# A nanobody against an intermediate-associated protein 30 domain

A loop tryptophan, offering both its ring and its backbone to a partner, marked the site on this target, the NADH:ubiquinone oxidoreductase intermediate-associated protein 30 domain-containing protein from Gammaproteobacteria. All structures and changes in binding were computed, not measured.

Target: MKYILIFLTSICLNTFAMNEWFAYTDNVMGGKSELVAQQNQDVIKLSGTVSTKNNGGFVRLATNPNIASNDIKGIRFLAKGNNEVYDLHVSLKGMKMPPWSFFSKKFSVRDEWSEYQIEFTEFEKYGYSARSFNPKNIRELSFAGYGRDFTVDLELKDIELY

Starting nanobody: EVQLVESGGGVVQPGGSLRLSCAASGFTSNSGNMYWYRQAAGIERELIAAISGDEYANYVDSVKGRFTISRDNSENTMYLQMNSLRAEDTGLYYCARDMPLGPGEPPKSGLIWGQGTLVTVSS

Predicted complex (target, then binder):
């Protein structure tokens, strides 16, 4: 009599709620930037303009990630767009509400889907490293057009914390 | 359809208190920041307080320590408790909210606005 031993392996997923996104612009402070953000299945498409008029200069696709684990090192995602430089922004609990205070990392977008993997330690504010980031202290994480006048044309998918 | 409706405005003496409410309807998510703005006659709307989806509050200096913003995500309502009111607090108070991603056409500015509620502080 032969017994077949079947090992069931549990896949432990590092999951958190990254599926609740919202969009805003420098209109919160009187700026003139425009953004349309739409999600179709697994792709978020951003279109609009960044304008530095009226002391503005940003558009953001943002989330409150509510990270529960200190083991989270960074963010990875796929992006495609108009060959522009975009930002990732992070604000911490206790910092001024966006849009005023954030750590940032720039990334260059190509016109074909490309992979990006960015650790929180790569983010900077005024030249200071984010090496002391506590991931649980992140209040807001965003993809941004920032700091100059340009056309926004960006697609994002497979956005994960790792 | 998404909608924000403010209430609780009125006439109050200097040093008095008011509590404003902003009821949200038609939203599929509690994500995004909510905001209180005020507009005095002849002046542009100014942001005075903001609260994140996880309830972190921020204030401009002119209201800090006197005003308290809060939100009840289970009731889709935001509040502004205004204490120690001054004549310069007189104005039209608006609530606003970031646009969550979802079905439908997003607004041009990325914010959803209420219609406003009037606060008058006079002796």
């Amino acid at each position: 009599m032969k017994y077949i031993l079947i090992f069931l392996t549990s896949i432990c997923l590092n999951t958190f709620a990254m599926n609740e996104w919202f969009a805003y612009t420098d209109n919160v402070m009187g700026g003139k930037s425009e953004l349309v953000a739409q999600q179709n299945q697994d792709v978020i498409k951003l279109s609009g303009t960044v304008s530095t008029k009226n002391n503005g200069g940003f558009v953001r696709l943002a989330t409150n990630p509510n990270i529960a684990s200190n083991d989270i090192k960074g963010i990875r995602f796929l992006a495609k767009g108009n060959n522009e430089v975009y930002d990732l922004h992070v604000s911490l609990k206790g910092m001024k509400m966006p849009p005023w205070s954030f750590f940032s990392k720039k990334f260059s977008v190509r016109d074909e889907w490309s992979e990006y993997q960015i650790e929180f330690t790569e983010f900077e504010k005024y030249g200071y490293s984010a090496r002391s980031f506590n991931p649980k202290n992140i209040r807001e994480l965003s993809f941004a057009g920032y700091g100059r006048d340009f056309t926004v044309d960006l697609e994002l998918k497979d956005i994960e914390l790792y | 359809e998404v909608q924000l409706v403010e209430s609780g405005g009125g006439v109050v003496q200097p040093g008095g208190s008011l509590r404003l409410s902003c009821a949200a309807s038609g939203f599929t998510s509690n994500s995004g920041n909510m905001y209180w703005y005020r507009q005095a006659a002849g002046i542009e709307r100014e942001l005075i307080a903001a609260i994140s989806g996880d309830e972190y509050a921020n204030y401009v200096d002119s209201v800090k320590g006197r005003f308290t913003i809060s939100r009840d995500n289970s009731e889709n309502t935001m509040y502004l408790q205004m204490n120690s009111l001054r004549a310069e607090d007189t104005g039209l108070y608006y609530c606003a909210r970031d646009m969550p991603l979802g079905p439908g056409e997003p607004p041009k500015s990325g914010l959803i606005w209420g219609q406003g509620t009037l606060v008058t502080v006079s002796s």

Numbering is sequential along each chain. Initially, binder L101 in CDR3 lay against that tryptophan, target W21. Binder Y35, Y37 and L111 surrounded target V28, while CDR2 faced target K93, M97 and R139.

## N58→D and P107→D

Per the run, N58→D with P107→D appeared to boost predicted binding, and this mutant became the current lead. In CDR2, N58 had rested on target M97; aspartate added a hydrogen bond to that residue's backbone and a salt bridge to target K96. CDR3 position 107 only grazed the target in either form. Charge pairing was the likelier explanation, though neither swap was tested alone.

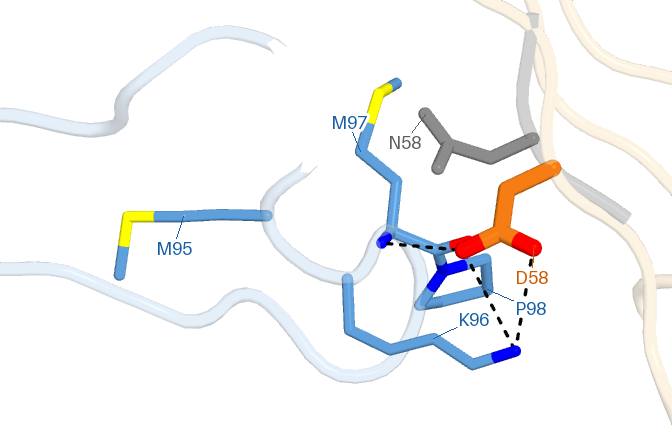
N58→D near target K96 and M97, with the old side chain gray, the new one orange and target residues blue. The close-ups each come from a single predicted structure, whose polar contacts are dashed; the text goes by what most predictions agree on, which may be fewer bonds.

## G32→L, Y56→D and S109→V

Our calculations indicated that G32→L, Y56→D and S109→V strongly disfavored complex formation, leaving no reliable pose. Binder G32 had skimmed target F22 and N64, Y56 had leaned on target K93 and R139, and S109 had hydrogen-bonded to the backbone of target L35. Although aspartate complemented the nearby positive charges, losing the ring or the serine hydroxyl, or crowding position 32, may have mattered more.

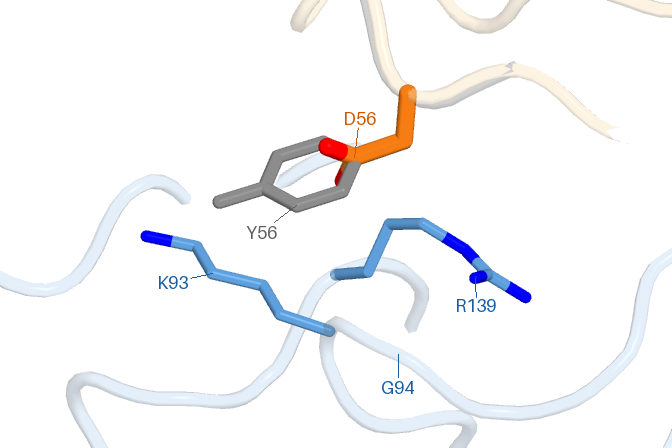
Y56→D, overlaid on the earlier pose, beside target K93, G94 and R139.

## L101→Y, K108→M and S109→I

Against the current lead, the L101→Y, K108→M and S109→I mutant ranked far lower for predicted binding and could not be placed confidently. In CDR3, L101 had nestled among target W21, A37 and I44, K108 against target V36, and S109 against target A23 and L35. Tyrosine may have been too bulky for the leucine's niche, and isoleucine lacked serine's hydroxyl.

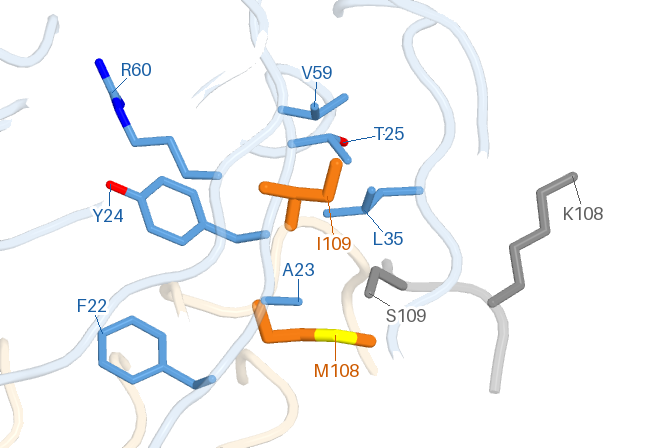
S109→I and K108→M, overlaid on the earlier pose, with target A23, Y24 and L35.

## M99→F and D107→G

With M99→F and D107→G in CDR3, expected affinity was lower. M99 had brushed target F22 and A23, and F99 made a backbone hydrogen bond to the latter; position 107 stayed peripheral. Elsewhere, binder L47, Y56 and L101 lost contact with target P98, K93 and Q39, respectively. A larger ring or a more flexible loop may have shifted the fit.

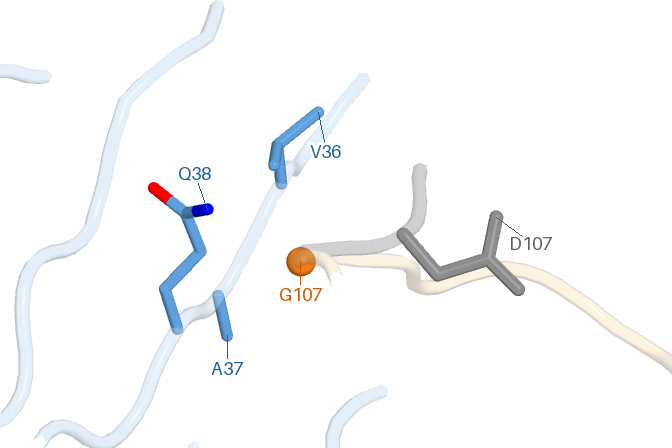
D107→G beside target V36, A37 and Q38.

## G32→H, Y56→K and S109→F

In the predictions, G32→H, Y56→K and S109→F severely compromised binding, and no dependable complex emerged. Lysine put a positive charge where tyrosine had met target K93 and R139, plausibly causing repulsion. The other swaps introduced rings where small residues had adjoined target F22 and L35, so crowding was also possible.

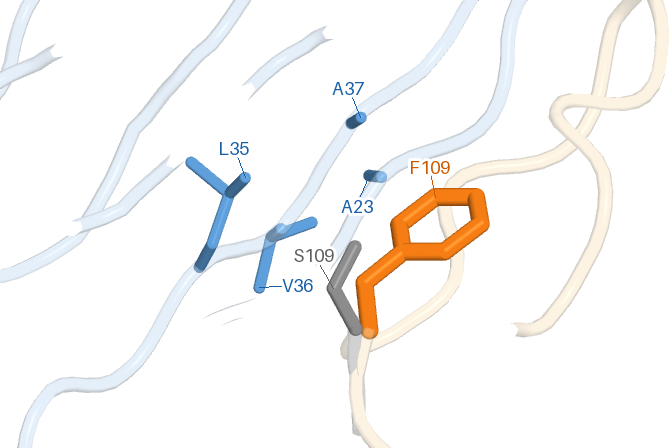
S109→F with target A23, L35, V36 and A37.

## S31→N, Y35→S and G53→Y

By our calculations, S31→N, Y35→S and G53→Y heavily disfavored the complex, whose geometry became uncertain. Binder S31 had touched target E20, Y35 had covered target V28, and G53 had sat near target N64. Shrinking Y35 probably removed hydrophobic cover, while tyrosine at 53 may not have fitted.

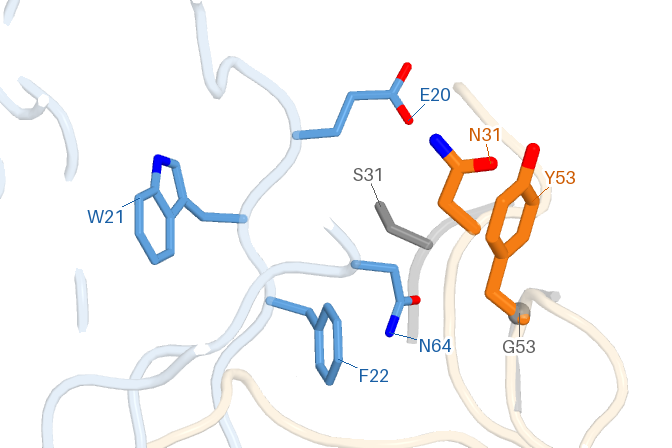
S31→N and G53→Y, overlaid on the earlier pose, near target E20, F22 and N64.

## S31→K, G53→S and D98→L

The S31→K, G53→S and D98→L mutant ranked higher for predicted binding than the current lead and replaced it. CDR1 position 31 moved from target E20 to F22, while position 53 still only skimmed target N64. In CDR3, L98 kept aspartate's contacts with target F22 and Y24, and leucine plausibly suited those rings better than a charge did. Binder P100 also settled against target E20 and F22, although D58 lost its salt bridge.

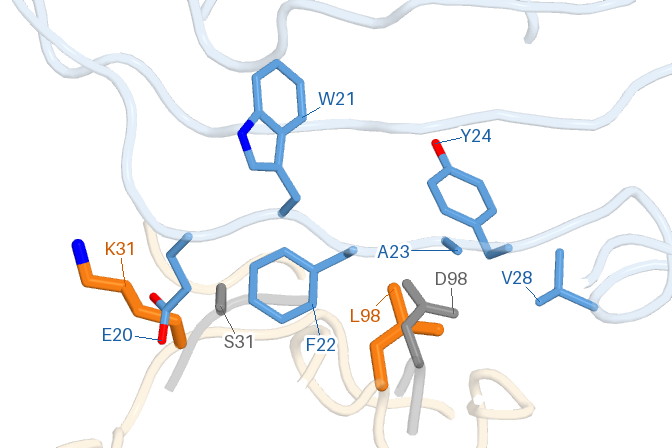
D98→L and S31→K with target E20, F22 and Y24.

## E55→G, D58→N and D107→P

Once E55→G, D58→N and D107→P were in the sequence, modelled affinity was about unchanged, and the current lead stayed. Position 55 had no lasting contact either way. Position 58 traded target K96 and M97 for W100, and proline, lacking an amide hydrogen, gave up D107's backbone bond to target A37. The two aspartates seemed dispensable in this background.

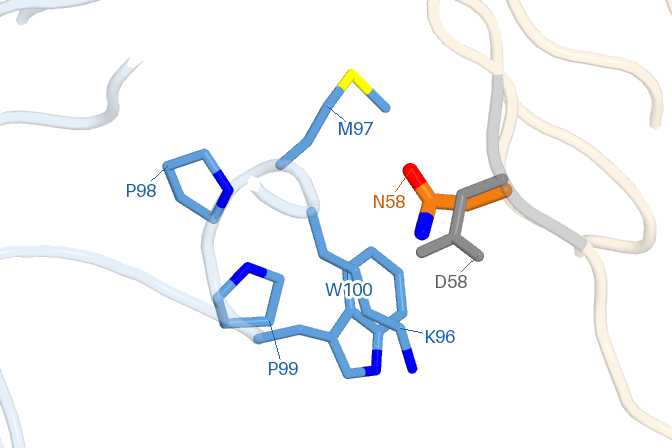
D58→N near target K96, M97 and W100.

## K31→S, D58→N and D107→P

Per the run, K31→S, D58→N and D107→P appeared roughly neutral for predicted binding and were not kept. N58 again met target W100, and P107 again lost the bond to target A37. S31 retained lysine's contact with target F22 and added a hydrogen bond to target E20, suggesting that either side chain could serve here.

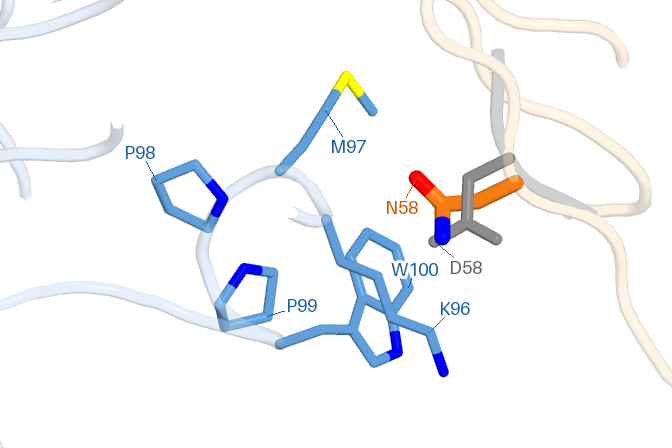
D58→N alongside the target stretch from K96 to W100.

## L101→E, E105→R and S109→T

Our calculations indicated that L101→E, E105→R and S109→T strongly disfavored binding, with no trustworthy pose. Binder E105 had only grazed target A37 and Q38, and S109 target A23, whereas L101 had pressed against target W21 and A37. Placing a carboxylate on that nonpolar patch was a likely cost, though the other swaps could have contributed.

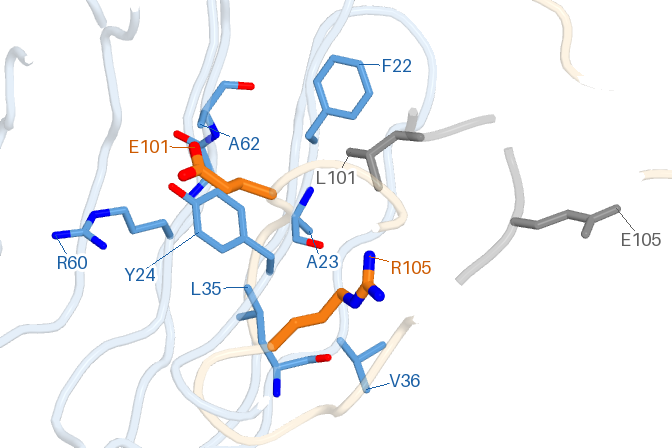
L101→E and E105→R, overlaid on the earlier pose, with target F22, L35 and L61.

## S53→R, Y56→F and E105→L

Benchmarked against the current lead, the S53→R, Y56→F and E105→L mutant ranked lower for computed binding. F56 still lay on target G94 and R139 but lost tyrosine's hydrogen bond to the glycine backbone, suggesting a role for the hydroxyl. R53, like serine, merely brushed target N64, and L105 made no stable contact. Binder Y35 also slipped off target V28.

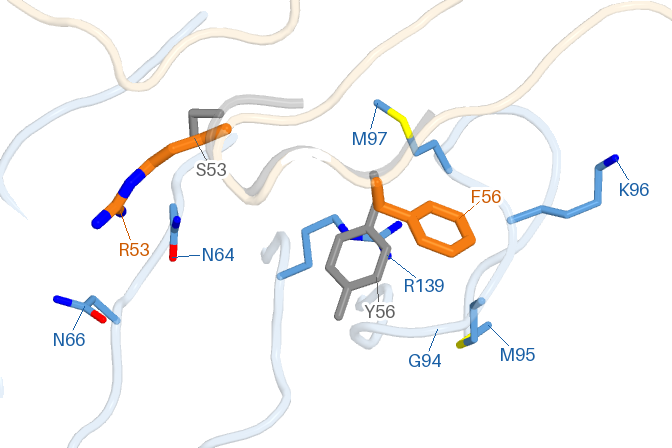
Y56→F and S53→R near target N64, G94 and R139.

## S29→K, K31→R and G32→M

With S29→K, K31→R and G32→M in CDR1, predicted affinity fell. K29 lost serine's hydrogen bond to target E20 and formed no salt bridge in its place. Position 31 left target F22 for a backbone bond to target N64, while M32 leaned on the ring that glycine had skimmed. Binder P100 lost its own contact with that ring, perhaps displaced by methionine.

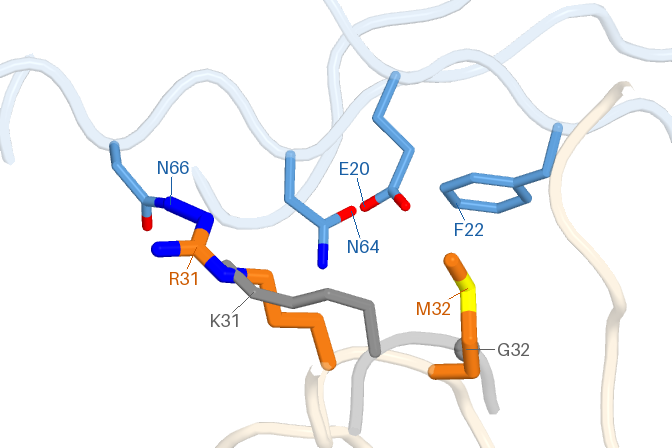
K31→R and G32→M with target E20, F22 and N64.

## M99→R, P103→I and G104→N

M99→R, P103→I and G104→N appeared to boost modelled binding, and this mutant became the current lead. Local contacts did not explain it: position 99 remained marginal near target F22, I103 lost proline's faint touch on target Q39, and N104 lost glycine's backbone bonds to target Q38 and Q39. The benefit may have been indirect, since binder K31 and G32 engaged target N64, and S52 reached target R139.

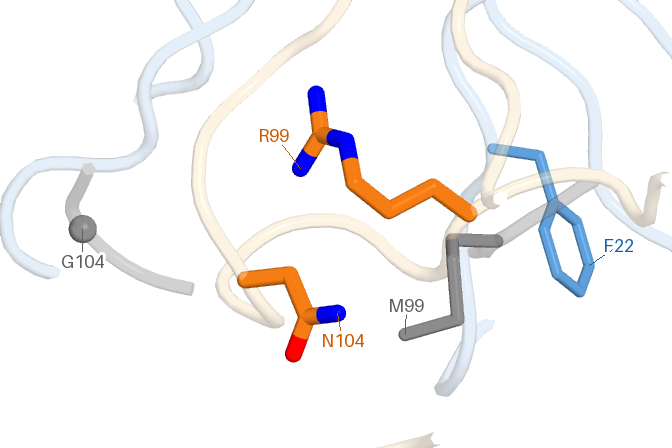
G104→N and M99→R with target F22, the old binder overlaid on the new pose.

## T28→V, S52→A and K108→Q

Our calculations indicated that T28→V, S52→A and K108→Q favored complex formation, and all were carried forward. V28 lost threonine's light contact with target E20, and Q108 gave up lysine's salt bridge to target E34. A52 kept serine's packing against target M97 and R139. Removing a partly buried hydroxyl there may have helped, but no new contact clearly accounted for the gain.

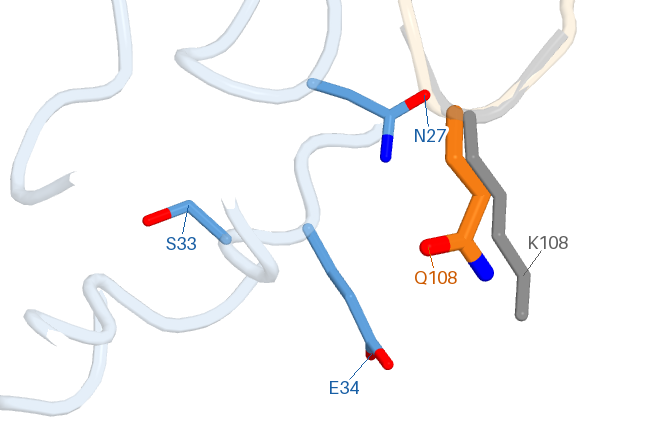
K108→Q beside target N27, S33 and E34.

## K31→S, S53→G and R99→K

Compared with the current lead, the K31→S, S53→G and R99→K mutant ranked lower for predicted binding. Position 31 exchanged packing against target F22 and N64 for a hydrogen bond to target E20, and G53 lost serine's bond to target N64. Position 99 stayed marginal. Since K31→S had been tolerated earlier, losing both holds on target N64 was a plausible cause.

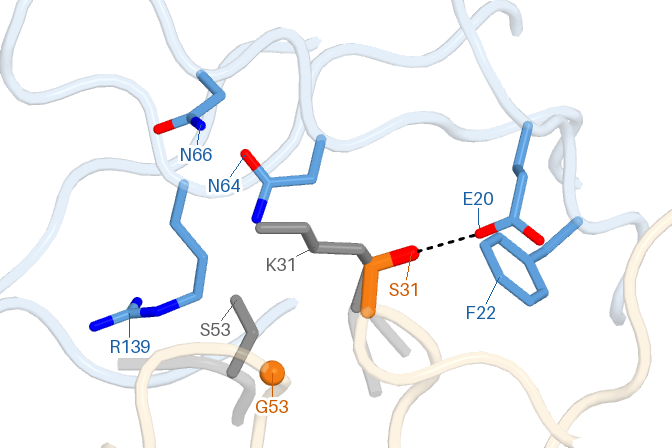
K31→S and S53→G near target E20, F22 and N64.

## The resulting design

The best design was the mutant that added T28→V, S52→A and K108→Q, having inherited S31→K, G53→S, N58→D, D98→L, M99→R, P103→I, G104→N and P107→D. It ranked far above the start for predicted binding, with a confidently modelled interface.

Final nanobody: EVQLVESGGGVVQPGGSLRLSCAASGFVSNKGNMYWYRQAAGIERELIAAIASDEYADYVDSVKGRFTISRDNSENTMYLQMNSLRAEDTGLYYCARLRPLGINEPDQSGLIWGQGTLVTVSS

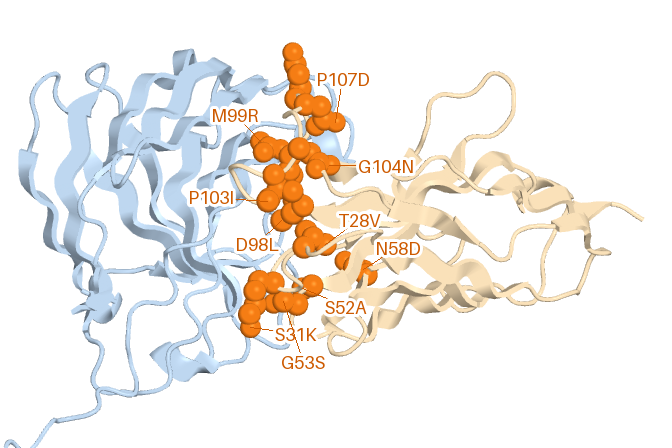
The whole final complex, with the target pale blue, the binder pale orange and side chains that differ from the start as orange spheres.

## What this target wants from a binder

Because swaps always came in groups, these preferences are inferences. The predictions favored a hydrophobic core: binder L101 against target W21 and A37, L98 and P100 against target F22, and Y35, Y37 and L111 around target V28.

Around that core, they favored small hydrogen-bonding serines at binder 29 and 53, facing target E20 and N64, with K31 lying across target F22 and N64. In CDR2, acidic D54 and D58 paired with target R139 and K96, although D58 was replaceable at one stage. Compact A52 met target M97, and aromatic Y56 covered the target loop from G94 to K96.

The changes to avoid, by these predictions, were a charged or larger side chain at binder 101, a charge at 56, a small residue at 35, and bulk at 32 or 53. Every mutant that replaced S109 also fared far worse, though each altered Y56 or L101 as well.